User: What chemical problem does this site on the DUF458 domain-containing protein from Thermotogales pose for a nanobody?

Model: It mixes greasy methionines and isoleucines with charged glutamates and exposed backbone. A binder has to cover the nonpolar parts without stranding polar groups away from water. All structures and binding outcomes here are computer predictions, not measurements.

User: Here are the sequences, numbered sequentially rather than by an antibody scheme.

Target: MDRKSYNLNDGGERFKFKNPEYGSLEYEEMMKLIRNFCLGSEENRLIIGTDSKDHGSFVLFTTVIVVHKVGKGGMYFYTTRKENIYYDMKSRIFKEAQLSIEMANFLMGSMEEEDMEMISGIEIHIDVGENGPTKELIRSVVGYVNGSGYEVRIKPDSFAASKVADKHTG

Starting nanobody: QVQLVESGGGLVQAGGSLRLSCAASGSISSFFSVGWYRQAPGKQRELVAAIYTGNIIKYADSVKGRFTLSRDNAKNTVYLQMNSLKPEDTAVYYCNVKKGTSYWGQGTQVTVSS

Predicted starting complex, target first:
Amino acid sequence: MDRKSYNLNDGGERFKFKNPEYGSLEYEEMMKLIRNFCLGSEENRLIIGTDSKDHGSFVLFTTVIVVHKVGKGGMYFYTTRKENIYYDMKSRIFKEAQLSIEMANFLMGSMEEEDMEMISGIEIHIDVGENGPTKELIRSVVGYVNGSGYEVRIKPDSFAASKVADKHTG
Amino acid sequence: QVQLVESGGGLVQAGGSLRLSCAASGSISSFFSVGWYRQAPGKQRELVAAIYTGNIIKYADSVKGRFTLSRDNAKNTVYLQMNSLKPEDTAVYYCNVKKGTSYWGQGTQVTVSS
């Protein structure tokens, strides 16, 4: 699959980001906040995760971008998508992974070289683990994310991104 | 710890070509970025080209269309094919790998004579 196919849309105009302190943000506004947050730090990581909640007649997906300044803390941004289509558990987990990959691709494709220089790593967190109902999906969803070119973390190591996503899917 | 060994630099006439190689002691498919920087005398080090996680390649505007970055994950090697070289491409070229922190090679001199 061609990586560029994930950027068929108009990029930043398609995503509306949110932050609890700053409200609704366009891509350029979010990046300004990220630059200010990362200023003076040499190790800044992006963590992307998506979680979802079934509301009966629709499913709400929340994709979270966590900016982690190593040793100093973090800030986050999120975007929410409502889907009126039924998803069983397997399909929902793969949709969550797909949405995280799409966000990662969007960010990596949209950032200028200067912005890329301030980032030391990116990883995708998936809400599956050995001790839950999704354990049988681990290999396939990890393979899906790794095949898209990204490092992946699962439970329990994926706690931070999925915890934020839970707060905003409800 | 990652060690990087560059090769392929040298003296070339304007309009000529060179291919730089950088062999890494660890897997280059697991890094955030792998690429090349350069530093001309009296100037700051600048990005030339890098492959980022997600298989995204970025080039400096000054080299777009002339330089091609590629990698061979099985050999843990990244290549910079430099075509249509100009005197202003003269610099020391450094291989760089980033995972948490940056790792740098010793550099290889490229000199483009007019």
């Amino acid at each position: 699959m061609d990586r560029k196919s994930y950027n068929l849309n108009d990029g930043g105009e398609r995503f509306k980001f949110k932050n609890p302190e700053y409200g609704s943000l366009e891509y350029e506004e979010m990046m300004k906040l990220i630059r200010n947050f990362c200023l003076g730090s040499e190790e800044n990581r992006l963590i992307i995760g998506t979680d979802s909640k079934d509301h009966g007649s629709f499913v709400l997906f929340t994709t979270v971008i966590v900016v982690h300044k190593v040793g100093k803390g973090g800030m986050y941004f999120y975007t929410t998508r409502k889907e009126n289509i039924y998803y069983d558990m397997k399909s929902r987990i793969f949709k969550e992974a797909q949405l995280s990959i799409e966000m990662a691709n969007f960010l990596m494709g949209s950032m200028e070289e200067e912005d890329m220089e301030m980032i030391s790593g990116i990883e995708i967190h998936i809400d599956v683990g050995e001790n839950g109902p999704t354990k049988e999906l681990i290999r396939s969803v990890v393979g899906y994310v790794n095949g898209s070119g990204y490092e992946v973390r699962i439970k329990p190591d994926s706690f931070a991104a999925s915890k934020v996503a839970d707060k905003h899917t409800g | 710890q990652v060690q990087l060994v560059e090769s392929g630099g040298g003296l070339v006439q304007a309009g000529g070509s060179l291919r730089l190689s950088c062999a890494a002691s660890g897997s280059i498919s697991s890094f955030f970025s792998v690429g090349w920087y350069r530093q001309a005398p009296g100037k700051q080090r600048e990005l030339v080209a890098a492959i980022y996680t997600g298989n995204i390649i970025k080039y400096a505007d000054s080299v777009k269309g002339r330089f091609t970055l590629s990698r061979d994950n099985a050999k843990n090697t990244v290549y910079l094919q430099m075509n249509s070289l100009k005197p202003e491409d003269t610099a020391v070229y450094y291989c760089n790998v980033k995972k948490g922190t940056s790792y740098w090679g010793q550099g290889t001199q490229v000199t483009v004579s007019s």

What happens when the nanobody takes p.Phe32Thr and p.Lys98Phe?

Model: Predicted affinity falls steeply. In CDR1, Phe32 lies against the target's Met108 and the stretch from Ile119 to Ile122, while Lys98 in CDR3 hydrogen-bonds to the backbone of target Glu117 and Ile119. The mutations remove a broad ring and a hydrogen-bond donor, and no reliable pose emerges. Either loss could be responsible.

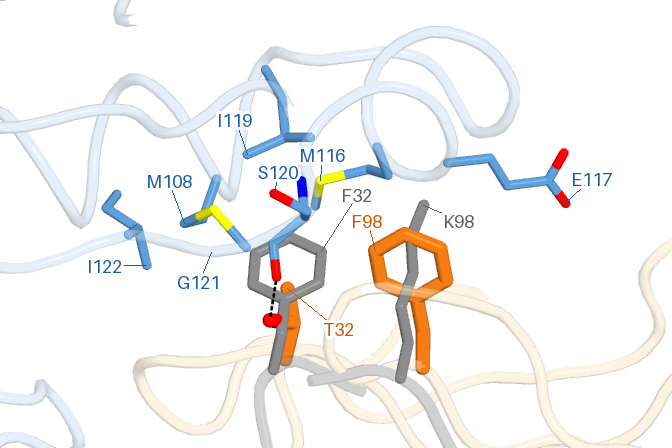
p.Phe32Thr and p.Lys98Phe near target Met108, Glu117 and Ile119, with old side chains gray, new ones orange and target residues blue. The close-ups each come from a single predicted structure, whose polar contacts are dashed; the description keeps to bonds found in a majority of the models.

User: What about p.Phe32Val with p.Lys58Trp?

Model: This design ranks far below the start, and its placement is uncertain. Valine is nonpolar but much smaller than phenylalanine. In CDR2, tryptophan is unlikely to reproduce Lys58's hydrogen bonds to the backbone of target Gly109 and Met111. The two effects cannot be separated.

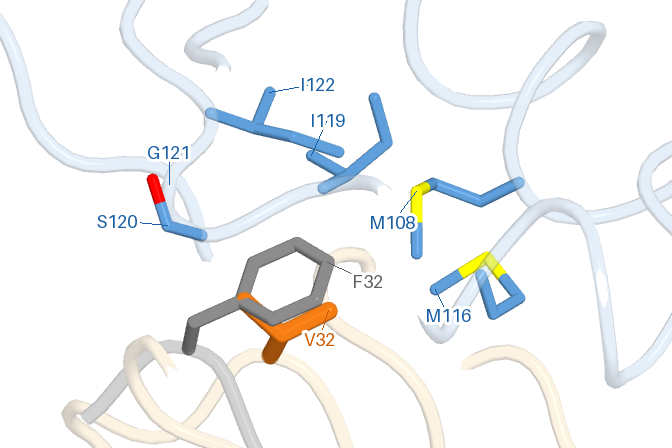
p.Phe32Val beside target Met108, Ile119 and Ile122.

User: And p.Gly54Ala with p.Lys99Arg?

Model: The pair is predicted to be harmless. Ala54 in CDR2 keeps glycine's backbone hydrogen bond to target Gly149 and packs against that residue and Tyr150, though the binder's Thr53 loses target Ile122. Position 99 only grazes target Ser120 either way. The start remains the current lead.

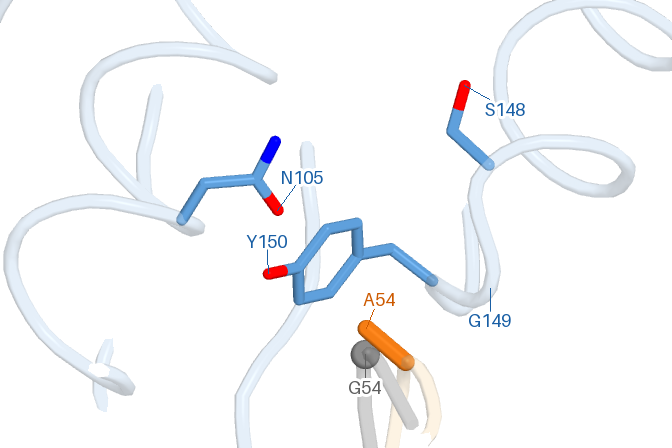
p.Gly54Ala beside target Gly149 and Tyr150.

User: Suppose p.Gly54Ala comes with p.Lys58Thr instead?

Model: The ranking hardly moves, so neither is kept. Both positions lose their hydrogen bonds, and binder Lys98 loses its bond to target Ile119. New contacts may compensate, including binder Leu47 against target Glu117 and binder Thr101 against target Glu43.

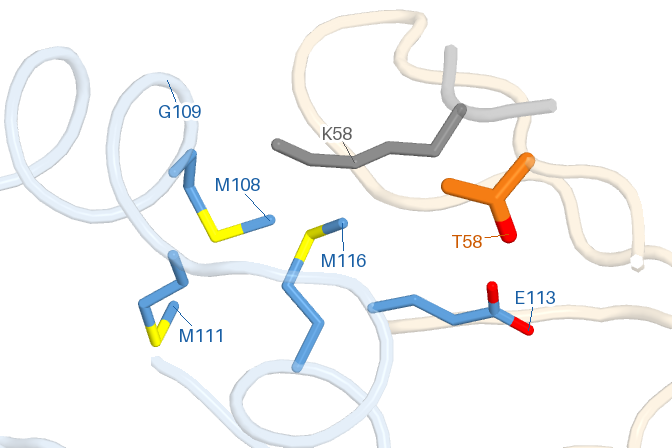
p.Lys58Thr near target Gly109, Met111, Glu113 and Met116.

User: How do p.Tyr52Asp and p.Tyr59Lys fare?

Model: They are predicted to be severely damaging, and leave no dependable pose. Tyr52 in CDR2 rests on target Met108 and Met116, whereas Tyr59 merely brushes target Glu113. Putting a carboxylate against methionines is the likelier culprit, although it is not tested alone.

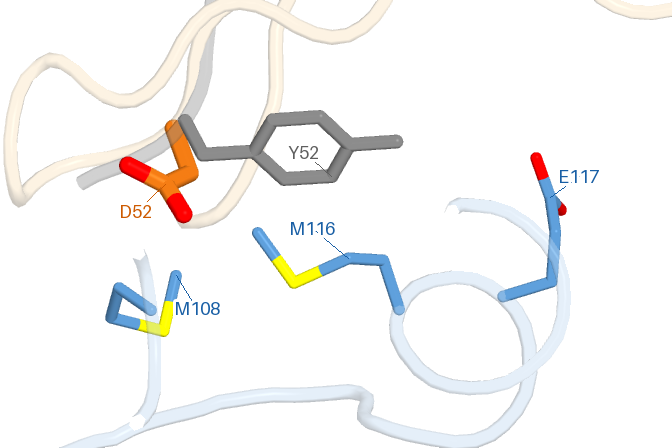
p.Tyr52Asp, laid onto the earlier design's pose, near target Met108, Met116 and Glu117.

User: What does p.Lys98Arg do alone?

Model: It is predicted to be tolerated, with no gain to carry forward. Arginine trades lysine's bonds to the target backbone at Glu117 and Ile119 for one at Met116, and packs against Glu117. Either long, positive donor seems to suit this spot.

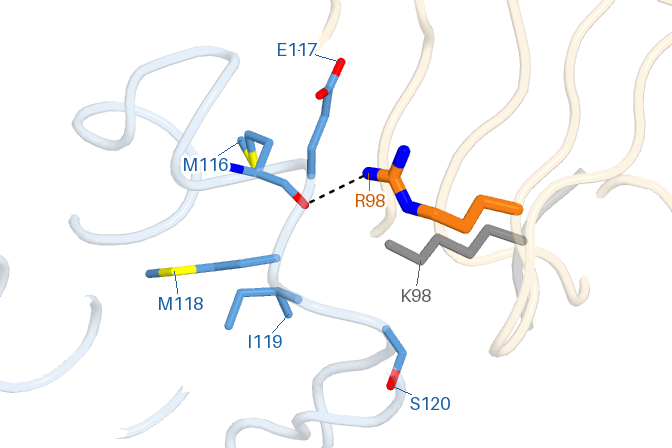
p.Lys98Arg near target Met116, Glu117 and Ile119.

User: What about p.Phe32Leu with p.Ile56Ser?

Model: The design ranks much lower, with no trustworthy pose. Phe32 and the CDR2 residue Ile56 both touch target Met108, so shrinking them probably uncovers that methionine. Phe32 looks important, but each replacement so far has come with a second mutation.

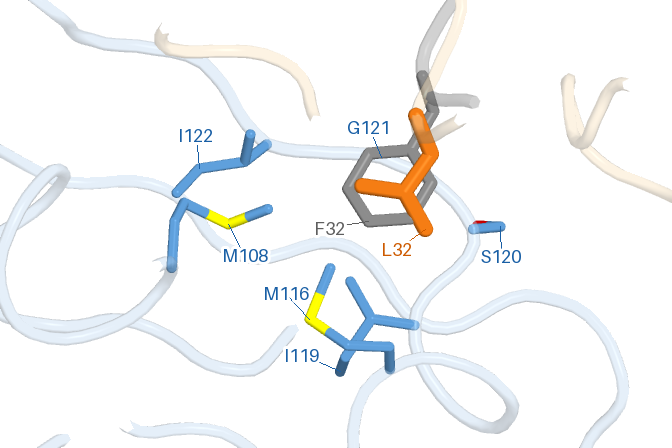
p.Phe32Leu beside target Met108, Ile119 and Ile122.

User: And p.Ser33Arg with p.Ile56Phe?

Model: Predicted affinity rises, and this becomes the current lead. Ser33 in CDR1 has no consistent contact, but arginine reaches target Glu117 and forms a salt bridge. Phe56 extends isoleucine's contact with Met108 along the target helix to Asn105 and Gly109. Charge pairing and wider packing may both contribute.

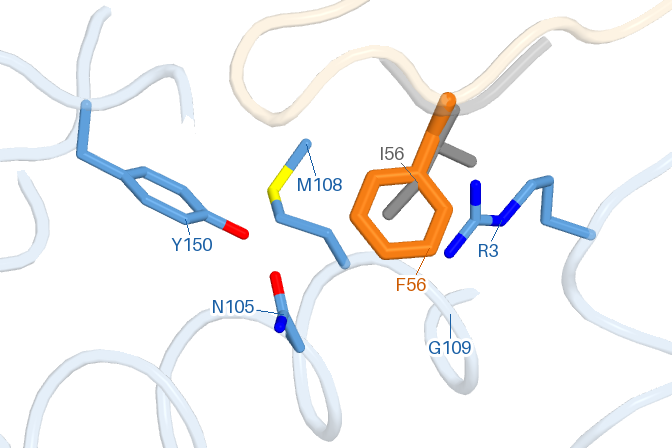
p.Ile56Phe beside target Asn105, Met108 and Gly109.

User: On that lead, what does p.Thr53Ser do?

Model: It is predicted to be helpful and joins the current lead. Serine gives up threonine's contact with target Ile122 but stays against Tyr150, and binder Gly100 regains a backbone hydrogen bond to target Ser120. Dropping the methyl group may let the loops settle more comfortably.

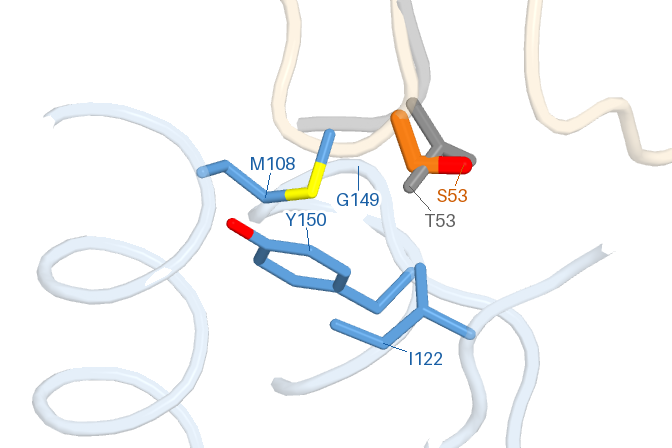
p.Thr53Ser near target Ile122 and Tyr150.

User: And then p.Ser53Gly?

Model: It is predicted to destabilize the complex greatly. Packing on target Tyr150 fades to a light touch, and binder Lys98 loses target Ile119 and Ser120, though new hydrogen bonds appear elsewhere. Position 53 seems to need a small side chain, perhaps also because glycine loosens the loop. Serine stays.

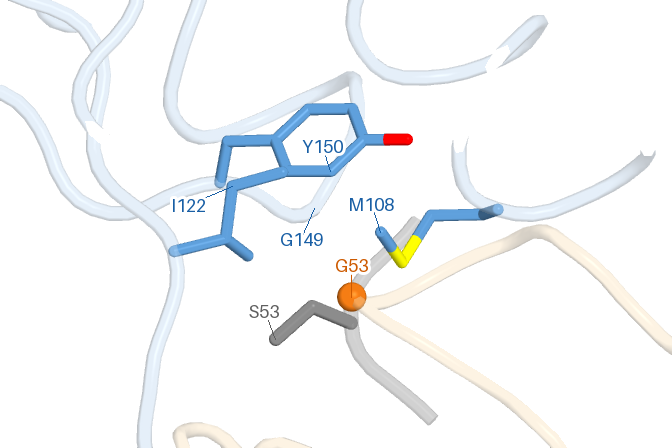
p.Ser53Gly near target Ile122, Gly149 and Tyr150.

User: What about p.Ser30Asp in CDR1?

Model: Predicted affinity is essentially unchanged, and the mutation is not adopted. Serine lies against target Glu151, while aspartate scarcely reaches it. The like charges can probably stay apart at little cost.

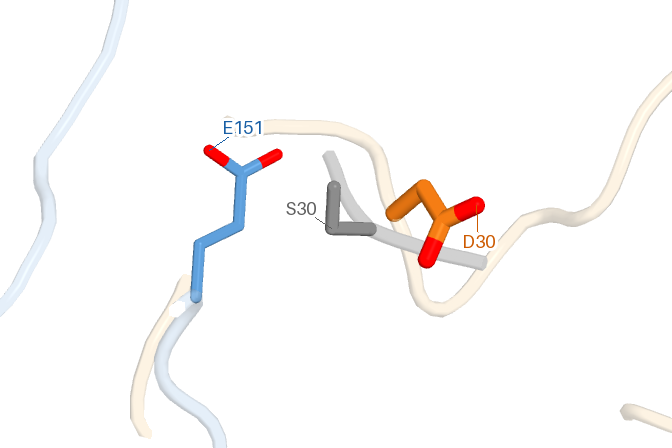
p.Ser30Asp near target Glu151.

User: How does p.Gly54Pro fare?

Model: It ranks far below the current lead. Proline packs on target Gly149 and Tyr150, but it has no backbone NH and the hydrogen bond to Gly149 disappears. Binder Tyr52, Ser53 and Gly100 also lose contacts. Since an Ala54 design loses the same bond harmlessly, proline's rigidity may be the larger problem.

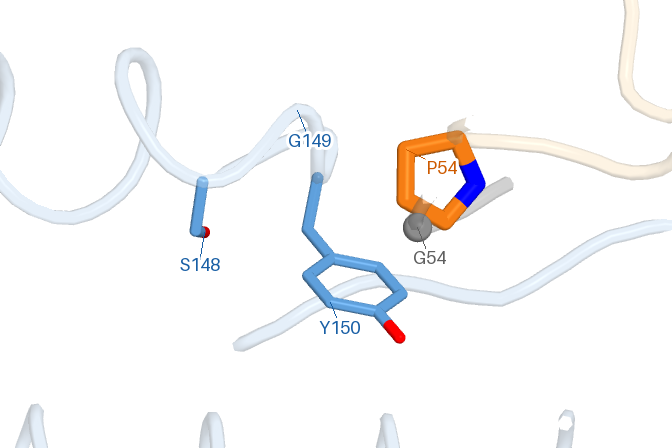
p.Gly54Pro beside target Gly149 and Tyr150.

User: And p.Gly54Trp with p.Gly100Asp?

Model: These are predicted to be very harmful, and no credible pose results. Both glycines bond backbone to backbone with the target, at Gly149 and Ser120 respectively. Such close approaches may leave little room for a large ring or a carboxylate, though either mutation could dominate.

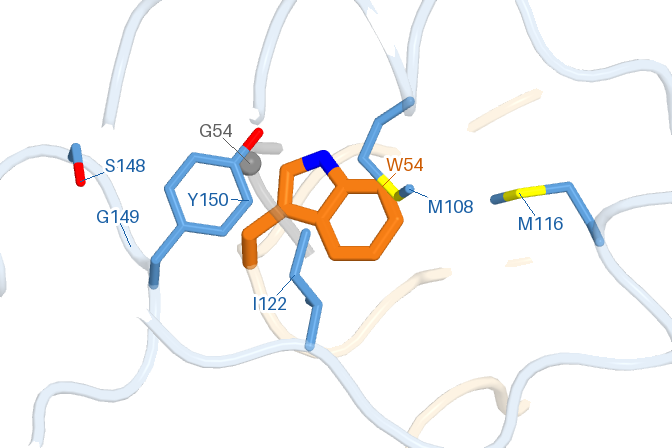
p.Gly54Trp near target Ser148, Gly149 and Tyr150.

User: What do p.Lys58Arg and p.Ser102Asn do?

Model: They are predicted to be advantageous, and both enter the current lead. By this stage Lys58 has no stable contact. Arginine, longer and with more donors, hydrogen-bonds to the backbone of target Met108 and Met111 and packs on Met116. Position 102 in CDR3 makes no regular contact before or after, so Arg58 is the likelier contributor, though it is not isolated.

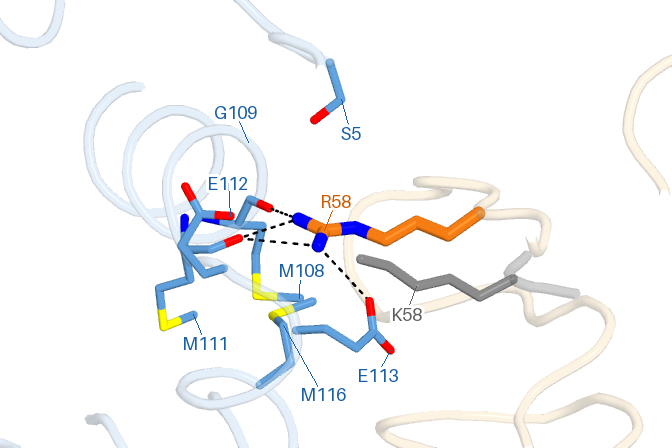
p.Lys58Arg near target Met108, Met111 and Met116.

User: What about p.Ser30Met with p.Lys99Arg?

Model: The design ranks about level, leaving the current lead in place. Methionine packs on target Glu151, which serine now only skims, and Arg99 stays as loosely tied to target Ser120 as lysine. Both positions appear peripheral.

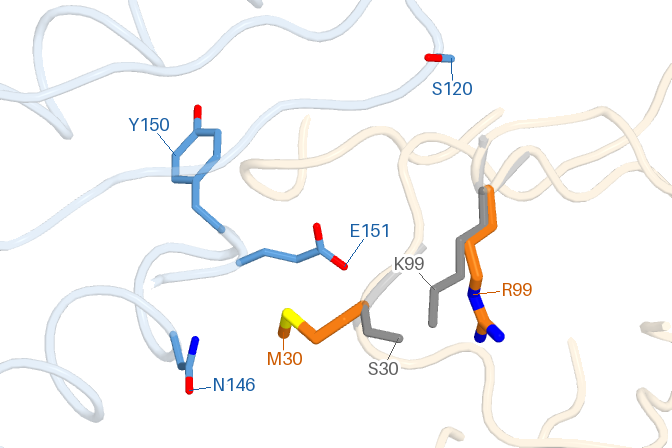
p.Ser30Met and p.Lys99Arg near target Glu151 and Ser120.

User: And p.Phe56Tyr with p.Lys98Phe?

Model: Predicted affinity drops sharply. Tyr56 stays on the helix and adds a hydrogen bond to the backbone of target Asn105, but loses phenylalanine's contact with target Tyr6. Phe98 still touches target Ser120 but cannot make lysine's hydrogen bonds. Binder Arg33 and Tyr37 also release target Glu117, and binder Gly100 loses its bond to Ser120. This unravelling points toward position 98 without clearing Tyr56.

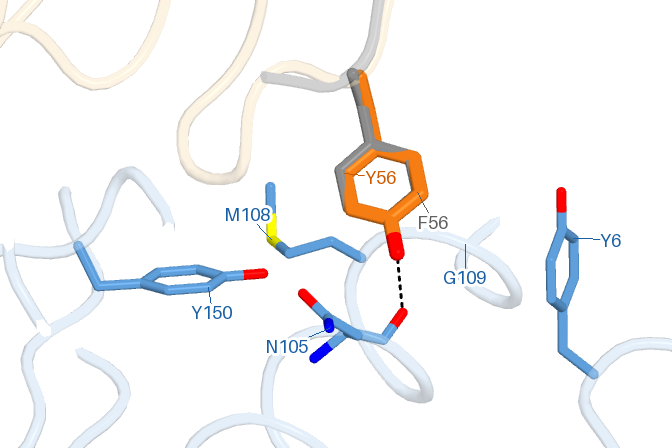
p.Phe56Tyr beside target Tyr6, Asn105, Met108 and Gly109.

User: Which design is best overall?

Model: The one carrying p.Ser33Arg, p.Thr53Ser, p.Ile56Phe, p.Lys58Arg and p.Ser102Asn. It ranks far above the start and has a confidently predicted interface.

Final nanobody: QVQLVESGGGLVQAGGSLRLSCAASGSISSFFRVGWYRQAPGKQRELVAAIYSGNFIRYADSVKGRFTLSRDNAKNTVYLQMNSLKPEDTAVYYCNVKKGTNYWGQGTQVTVSS

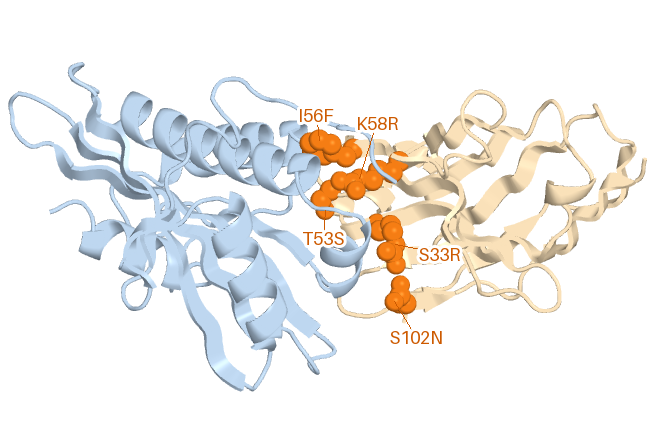
The whole final complex, with the target pale blue, the binder pale orange and side chains that differ from the start as orange spheres.

User: So what does this target want from a binder?

Model: The predictions favor aromatic rings at binder positions 32, 52 and 56, gathered around target Met108 and reaching Met116 and Ile122. Beside them, they favor long, positive donors: Arg33 for the charge of target Glu117, Arg58 for the backbone at Met108 and Met111, and lysine or arginine at 98 for the backbone around Glu117. Framework Tyr37 and Leu47 add contacts with target Glu117 and Glu113.

Small residues are favored where the chains come close: serine at 53, glycine or alanine at 54, and glycine at 100. Positions 30 and 99 accept the substitutions tried.

The predictions weigh most clearly against glycine at 53 and proline at 54. Paired mutations also suggest avoiding smaller residues at 32, aspartate at 52 or 100, tryptophan at 54 or 58, and phenylalanine at 98.